Side-chain changes in an antibody Fv designed against GlcG

The target is the GlcG protein from Pseudomonadota, and the sequence used here may be a single domain of it: MSDRNSVSDVYLRPQITLSAAKKIIAAALNAAKESNLSLSVAVVDAAGDLTAFERSDRASGVTIDVALAKARTAARLQAPSKLFEDFINSGLNSFLATPGVTPLQGGVPVVVDGQVIGAVGVSGASGEEDNAIATRAAAAL

The binder is an antibody Fv, which starts as: VH: EVQLVESGGGLVQPGGSLRLSCAASGFTLNNYSMTWVRQAPGKGLEWVSVIFLFGVTAYADSVKGRFTISRHNSKNTLFLQMNSLRAEDTAVYYCAREDGPRGLVVWGQGTTVTVSS VL: DIQMTQSPSSLSASVGDRVTITCRASQSTDDDLNWYQQKPGKAPKLLIFAASISHTGAPSRFSGSGSGTDFTLTISSLQPEDFATYYCQQNKNSIRRTFGQGTKLEIK

Folding the sequences together gives this model.
């Protein structure tokens, strides 16, 4: 006797909420304050669409677009944006041609129960400082 | 439930070949970076190989040219093809999944490879 | 490659002791360092990532500290289930991620 299986044309995946995005931004800005850093922090959903954004008063305007681009990159890769920075710095230069990817560290996926629900991007300090803050913020949930 | 199960280990003579499998369940394997780590008897963990998105691979110097990491997406399975095996390749082999910023979070139980005459 | 050196290679301690294990990198890893626990016959389990962030389910008695080249795992009050081997791993290089040689923690 065979069991029937259903096949669906859709699948379900978790998405970040605004409430969760605000917690992530707060964690990032608190970490920045501890180090006297002025940053832009962007949180995007799993598709890379902006969910929430905050900028420190003294963060430069360029940090706005860079933070968003790092977040979008991490969401779409489902991996830290640092991965592509490391690819390119190791000599895999053709990855510079990847459409829609900003290969600058500081974008980190937000993972819940092993699934990427969104990503956070941080810009305004060194790449290493941006990435450390993003990593800490992504773990805030 | 997310799970990794290795298989294909066994006893093989030096110069022989073996293919390890790592079956993934609860997630789509091709969406993640996947790593092989080995541990010789009584020794520490040694990174062996990784496969990333877009087919980028890397190998430890000790196995480069002899081992090949690959995946079969329709079977949701990671492979390690091991050729020209040596006694120093004797180890438990683990597959592991990268979990975003956390590194290697999901591990299999390991499969044992013994290379001896 | 970044070489990771753990100290000590092994130690004996009693239940209730505070234990400190160190990991030194041959060059800066920023905060990109993980700690794993491995019990005999089992796969490693992640305890700490990004030098000091506890992984979900890690007991609160485990804490990590340090940055750059010098890192520490501390167990505040050793429990019977903590007798295991502990490994650090650098994640500064996203492609080539090296492990320390391990620290075996034994009872008494």
């Amino acid at each position: 006797m065979s069991d029937r299986n259903s096949v669906s044309d859709v699948y379900l995946r978790p998405q970040i909420t605004l409430s969760a995005a605000k917690k992530i931004i707060a964690a990032a800005l608190n970490a920045a304050k501890e180090s006297n850093l002025s940053l832009s922090v962007a949180v995007v959903d799993a598709a890379g669409d902006l969910t929430a954004f905050e900028r420190s008063d003294r963060a430069s305007g360029v940090t706005i677009d860079v933070a968003l681009a790092k977040a979008r990159t991490a969401a779409r890769l489902q991996a830290p944006s640092k991965l592509f920075e490391d690819f390119i710095n190791s000599g895999l230069n053709s990855f510079l041609a990847t459409p829609g990817v900003t290969p600058l560290q500081g974008g980190v996926p937000v993972v819940v129960d092993g699934q990427v629900i969104g990503a956070v991007g941080v810009s305004g300090a060194s790449g290493e400082e941006d990435n450390a803050i993003a990593t800490r913020a992504a773990a805030a949930l | 439930e997310v799970q990794l199960v290795e298989s294909g280990g066994g006893l093989v003579q030096p110069g022989g070949s073996l293919r390890l499998s790592c079956a993934a369940s609860g997630f789509t394997l091709n969406n993640y970076s996947m790593t092989w780590v080995r541990q010789a008897p009584g020794k520490g963990l040694e990174w062996v190989s990784v496969i990333f998105l877009f087919g980028v691979t890397a190998y430890a110097d000790s196995v480069k040219g002899r081992f090949t990491i690959s995946r079969h997406n329709s079977k949701n399975t990671l492979f390690l093809q091991m050729n020209s095996l040596r006694a120093e390749d004797t180890a438990v082999y683990y597959c592991a999944r990268e979990d975003g910023p956390r590194g290697l979070v999901v591990w299999g139980q390991g499969t044992t490879v013994t290379v001896s005459s | 490659d970044i070489q990771m050196t753990q100290s000590p290679s092994s130690l004996s301690a009693s239940v209730g002791d505070r234990v400190t294990i160190t990991c030194r990198a041959s060059q800066s890893t920023d905060d990109d360092l993980n700690w794993y626990q491995q019990k005999p016959g089992k796969a490693p389990k992640l305890l700490i990532f990004a030098a000091s962030i506890s992984h979900t389910g890690a007991p609160s008695r485990f804490s990590g500290s340090g940055s750059g080249t010098d890192f520490t795992l501390t167990i505040s009050s050793l429990q019977p289930e903590d007798f295991a081997t502990y490994y650090c791993q650098q994640n500064k290089n996203s492609i080539r991620r090296t492990f320390g040689q391990g620290t075996k923690l034994e009872i008494k």

Binder residues carry the prefix H: or L: for the heavy or light chain, and target residues carry none. Numbering runs sequentially along each chain and follows no antibody scheme. All structures and effects on binding are computed from predicted complexes, and none is measured.

The site includes a hydrophobic patch formed by L83, F84, F87, L92 and F95, with the charged K82 and D86 beside it, a strand bearing V108, and a helical stretch from E128 to A139. At the start, H:F52, H:F54 and H:V56 of CDR-H2 cover the patch, and CDR-L3 bonds to K82, D86 and E128. Each trial alters the best design so far, the incumbent, and is compared with it.

In trial 1, when it comes to L:N93W, predicted binding gets worse. The tryptophan in CDR-L3 only grazes K82 and D86, as the asparagine does. Its neighbour L:S94 loses a hydrogen bond to K82 and its contact with L83, although L:I95 gains contact with D86. The large ring probably disturbs the loop without finding a surface of its own.

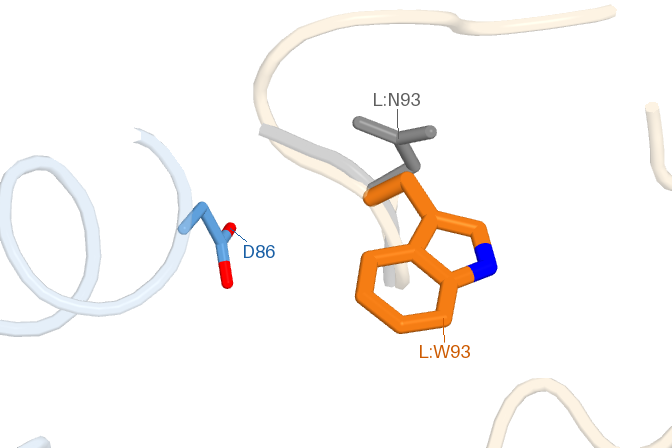
L:N93W near D86, with the old side chain gray, the new one orange and the target blue. In every panel, a dashed line is a polar contact in that particular model; the text follows the consensus of the predictions, so the two can differ.

In trial 2, provided H:F52Y/H:G100K/L:A50V is present, the binder's hold is predicted to loosen greatly. H:Y52 keeps L83 and F87, H:K100 reaches A79 and P80, and L:V50 meets T135, while L:S94 again loses its K82 bond and L83 contact. Placing a hydroxyl or a charge against nonpolar surface may be costly, but no single change can be blamed.

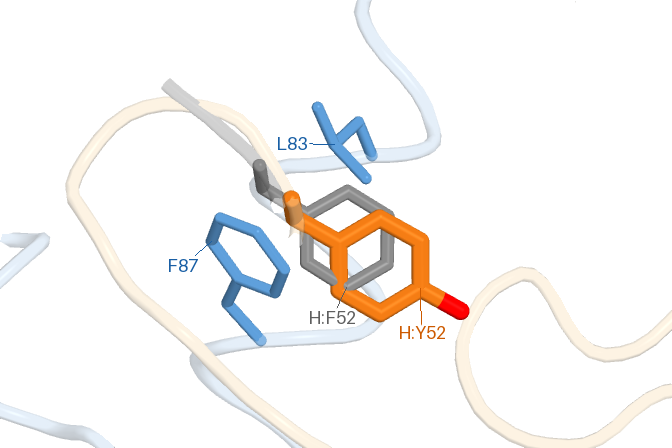
H:F52Y beside L83 and F87.

What L:I53L produces in trial 3 is essentially unaltered predicted binding. This CDR-L2 residue stays against R136 and exchanges A139 for T135. The helix appears to accept either aliphatic shape, and the starting design remains the incumbent.

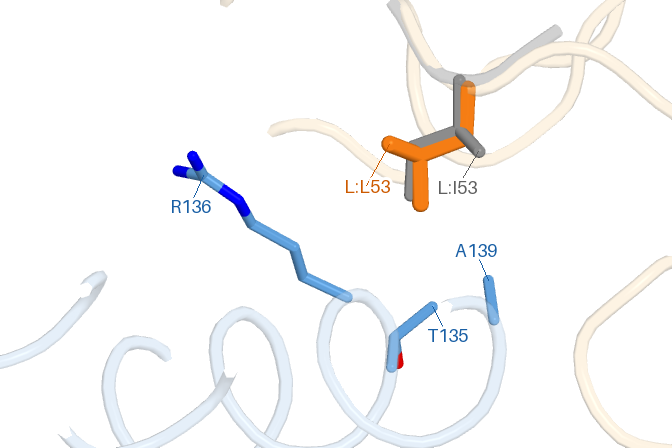
L:I53L beside T135, R136 and A139.

For the L:D31T variant of trial 4, the computed verdict is an improved binder. Both side chains merely brush A132 from CDR-L1, and the only new contact is between L:I53 and T135, so the contacts explain little. Removing a negative charge from a loop that lies near E128 may help. The change is carried forward.

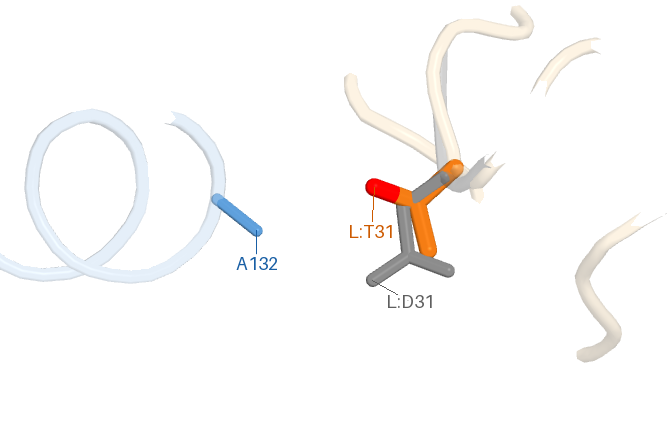
L:D31T near A132.

Predicted binding by the H:F52L/H:F54Y/L:F49Y variant of trial 5 resembles that of the incumbent. The smaller H:L52 keeps F87 but loses L83, which H:L53 picks up. H:Y54 retains F84 and F95 and now rests against L77, hydrogen bonding to its backbone, while framework position L:49 stays peripheral. The patch remains covered, which may explain the even result, and the changes are not kept.

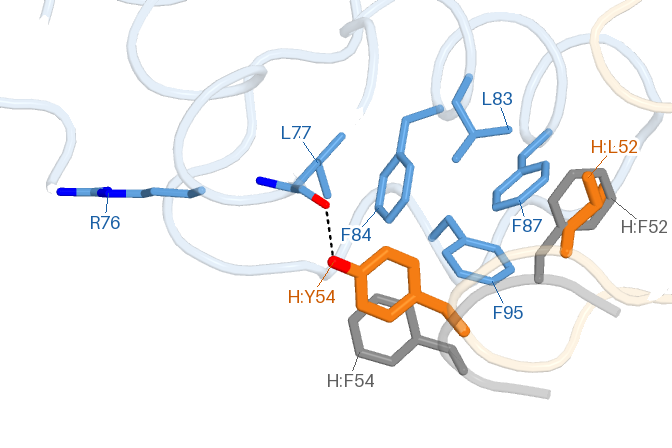
H:F54Y and H:F52L with R76, L77, L83, F84, F87 and F95.

With L:T31Y/L:D32N/L:I95V in trial 6, predicted binding stays about where it was. L:Y31 settles against A132, and L:N32 is as distant from K82 and N131 as the aspartate. The shorter L:V95 gives up F87 and only skims S90. Elsewhere H:F54 trades F95 for L77, and L:N91 gains a backbone bond to K82 as L:S94 loses its own bond there. Gains and losses may cancel, and the incumbent stands.

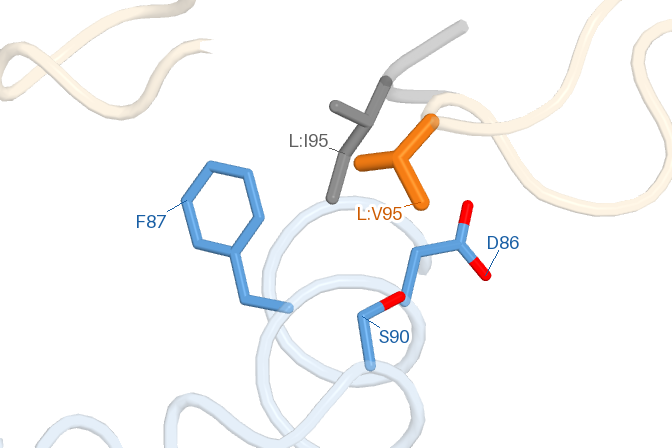
L:I95V near D86, F87 and S90.

Provided H:Y32Q/H:R102Y/L:I95D is present, as in trial 7, the binder's grip is expected to hold about steady. H:Q32 drops the CDR-H1 hydrogen bond to the G114 backbone, and L:D95 leaves F87 without finding another partner. In CDR-H3, H:Y102 lies against V111, which the arginine hardly reaches. Either the lost contacts matter little or the tyrosine compensates. None of these changes is retained.

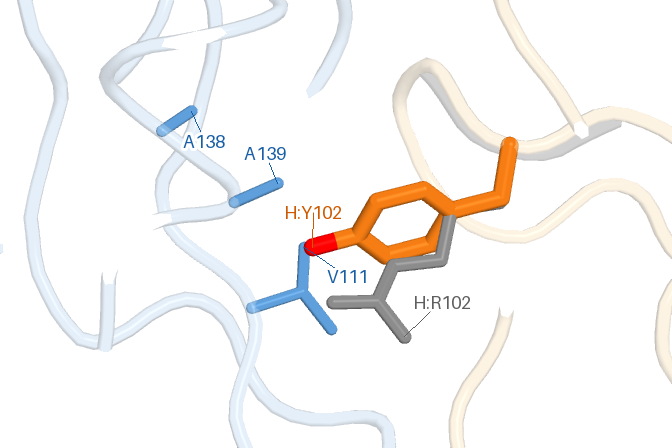
H:R102Y with V111, A138 and A139.

What L:K92D produces in trial 8 is weaker predicted binding. The lysine in CDR-L3 makes a backbone hydrogen bond to K82, and in the starting model it also forms a salt bridge with E128. The aspartate has no persistent contact with the target. A likely reading is that a negative charge near E128 is repelled and draws this part of the loop away.

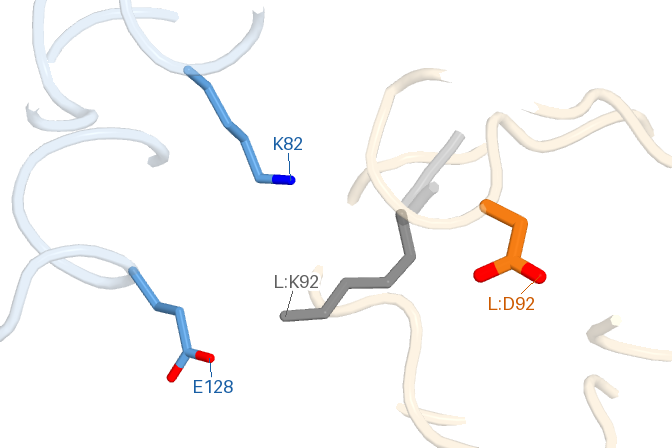
L:K92D with K82 and E128.

For L:D32G/L:F49Y/L:S94K in trial 9, the computed verdict is an impaired binder. L:G32 loses the aspartate's faint contact with K82 and N131, and L:Y49 remains marginal. L:K94 lies along K82, L83 and D86 and keeps the backbone bond to D86, but lacks the serine's side-chain hydrogen bonds. A positive charge beside K82 or a more flexible CDR-L1 could be responsible, and a new bond from H:R102 to the V111 backbone does not rescue the variant.

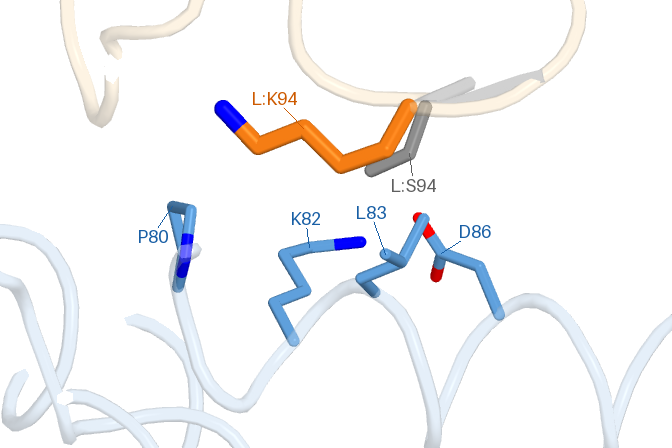
L:S94K with P80, K82, L83 and D86.

Predicted binding by the H:Y32R/H:D99R variant of trial 10 is close to that of the incumbent. H:R32 bonds to Q78 in place of the G114 backbone, and H:R99 stretches over V111 and G114, where the aspartate has little contact. T135 passes from L:I53 to H:P101. This edge of the site seems to tolerate different partners without rewarding them, and L:D31T remains the only change kept.

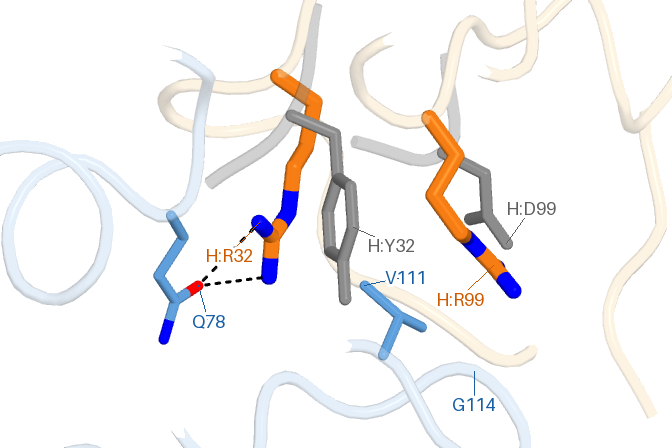
H:D99R and H:Y32R with Q78, V111 and G114.

When it comes to H:L53I/L:I53L in trial 11, predicted binding scarcely moves. H:I53 in CDR-H2 rests against L77 and L83, whereas the leucine only brushes L77. L:L53 keeps T135 and R136 but releases A139. As in trial 3, exchanging aliphatic isomers shifts contacts without displacing the incumbent.

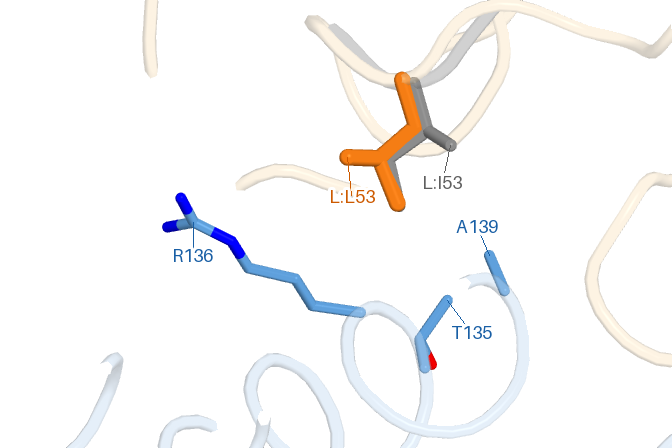
L:I53L with T135, R136 and A139.

Provided H:R102M/L:I53Y is present, in trial 12, the binder's hold is expected to loosen sharply. H:M102 meets V111, and L:Y53 keeps R136 and A139 but loses T135. L:D30 leaves E128, while H:R97 gains a bond to the G114 backbone. These modest shifts do not account for so large a fall. Since the arginine is replaced without net harm in trial 7, suspicion leans toward the bulky ring against the helix, though neither change is tested alone.

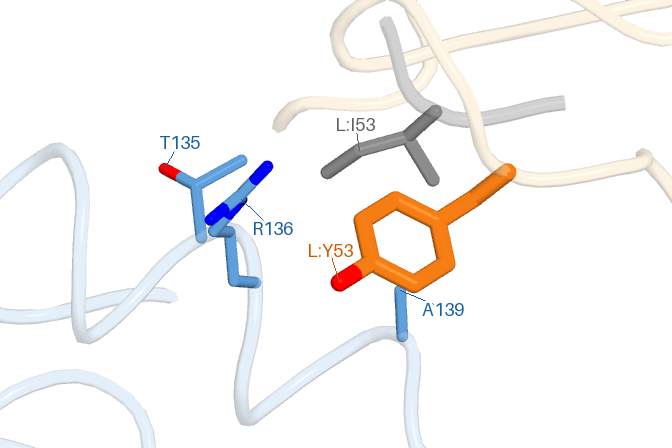
L:I53Y with T135, R136 and A139.

What L:D32Y/L:N93S/L:S94Y produces in trial 13 is tighter predicted binding. Where the aspartate hardly reaches the target, L:Y32 lies against K82 and E128 and hydrogen bonds to Q105. L:Y94 gives up the serine's side-chain bonds but covers K82 and L83 and preserves the backbone bond to D86, while L:S93 stays peripheral. H:P101 and L:F49 also close on T135. Aromatic rings suit the long aliphatic stem of a lysine, and another acid has left CDR-L1, so several effects may contribute. The three changes join the incumbent together.

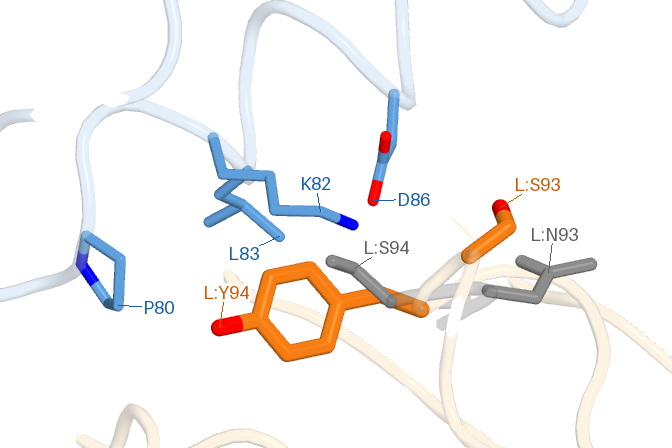
L:S94Y and L:N93S with P80, K82, L83 and D86.

For H:G100L/L:D30S in trial 14, the computed verdict is a stronger binder. Leucine gives CDR-H3 a nonpolar side chain against P80, which glycine only approaches, and H:P101 joins it there. L:S30 keeps the contact with E128 without setting one negative charge beside another. Both changes make chemical sense, but their shares cannot be separated. Both are carried forward.

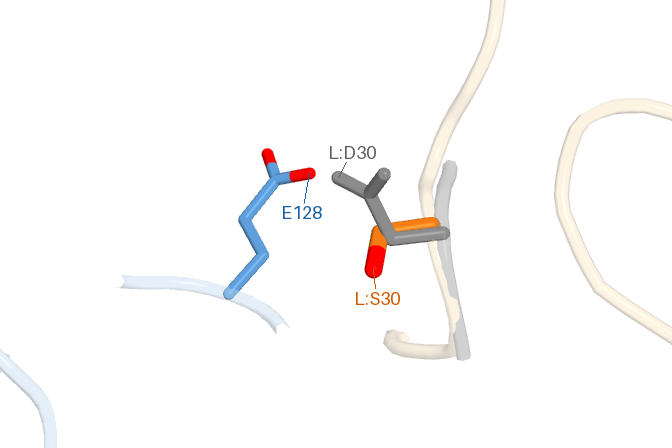
L:D30S beside E128.

Predicted binding by the L:Y32F/L:Y94F variant of trial 15 trails that of the incumbent, in which L:Y32 bonds to both Q105 and N131. L:F32 still touches K82 and N131 but loses those bonds and the contact with E128. L:F94 keeps the tyrosine's contacts and adds P80, and L:K92 regains its salt bridge with E128. Only hydroxyls are removed, and the contacts point to the one at L:32 as the more important.

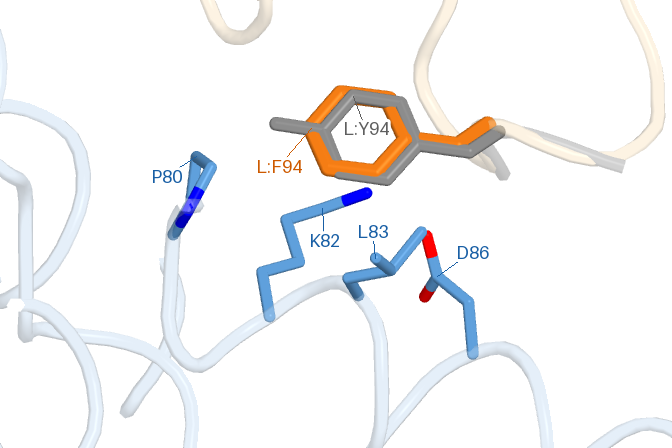
L:Y94F with P80, K82, L83 and D86.

With L:S30T in trial 16, predicted binding stays much as it was. Threonine rests against E128 just as serine does, and H:F54 gains contact with L77 to no evident benefit. Either small neutral side chain seems to serve, and the serine is kept.

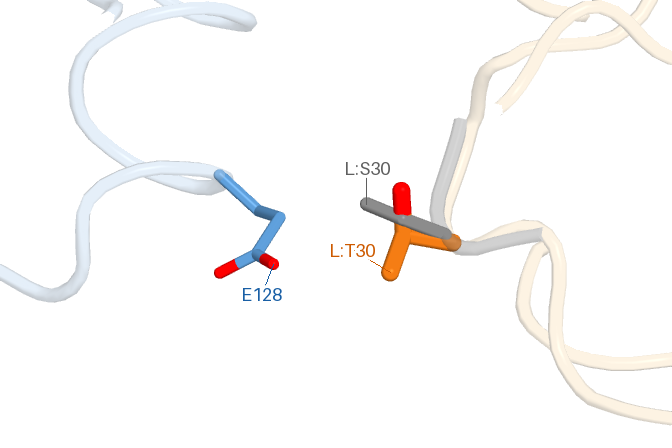
L:S30T beside E128.

The best design is therefore that of trial 14, which carries H:G100L/L:D30S/L:D31T/L:D32Y/L:N93S/L:S94Y. It has a confidently modelled interface and is predicted to bind far better than the start: VH: EVQLVESGGGLVQPGGSLRLSCAASGFTLNNYSMTWVRQAPGKGLEWVSVIFLFGVTAYADSVKGRFTISRHNSKNTLFLQMNSLRAEDTAVYYCAREDLPRGLVVWGQGTTVTVSS VL: DIQMTQSPSSLSASVGDRVTITCRASQSTSTYLNWYQQKPGKAPKLLIFAASISHTGAPSRFSGSGSGTDFTLTISSLQPEDFATYYCQQNKSYIRRTFGQGTKLEIK

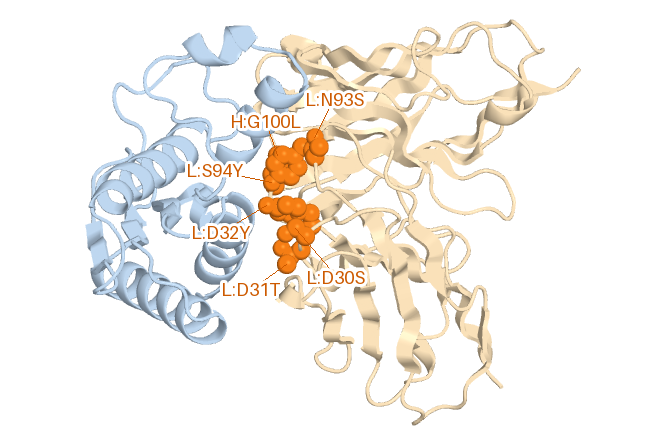
The whole final complex, with the target pale blue, the binder pale orange and the side chains that differ from the start as orange spheres.

The predictions favor hydrophobic cover for the patch around F87, supplied by H:F52, H:F54 and H:V56, with L:I95 at its edge. They also favor nonpolar contact with P80 from H:L100 and H:P101, and isoleucine or leucine at L:53 against T135 and R136. Around K82 they favor tyrosines at L:32 and L:94, the first offering its hydroxyl to Q105 and N131 and the second covering L83 while its backbone bonds to D86. Near E128 they favor small neutral residues at L:30 and L:31 and the retention of lysine at L:92.

The clearest things to avoid are acidic side chains near E128, tryptophan at L:93 and removal of the tyrosine hydroxyls. Tyrosine at H:52 or L:53, lysine at H:100 or L:94, and glycine at L:32 are also suspect, although each appears only alongside other changes. Additional contacts toward V111 and G114 bring no net predicted gain in these trials. The improvements come with neutral CDR-L1 side chains near E128 and with closer coverage of P80 and K82.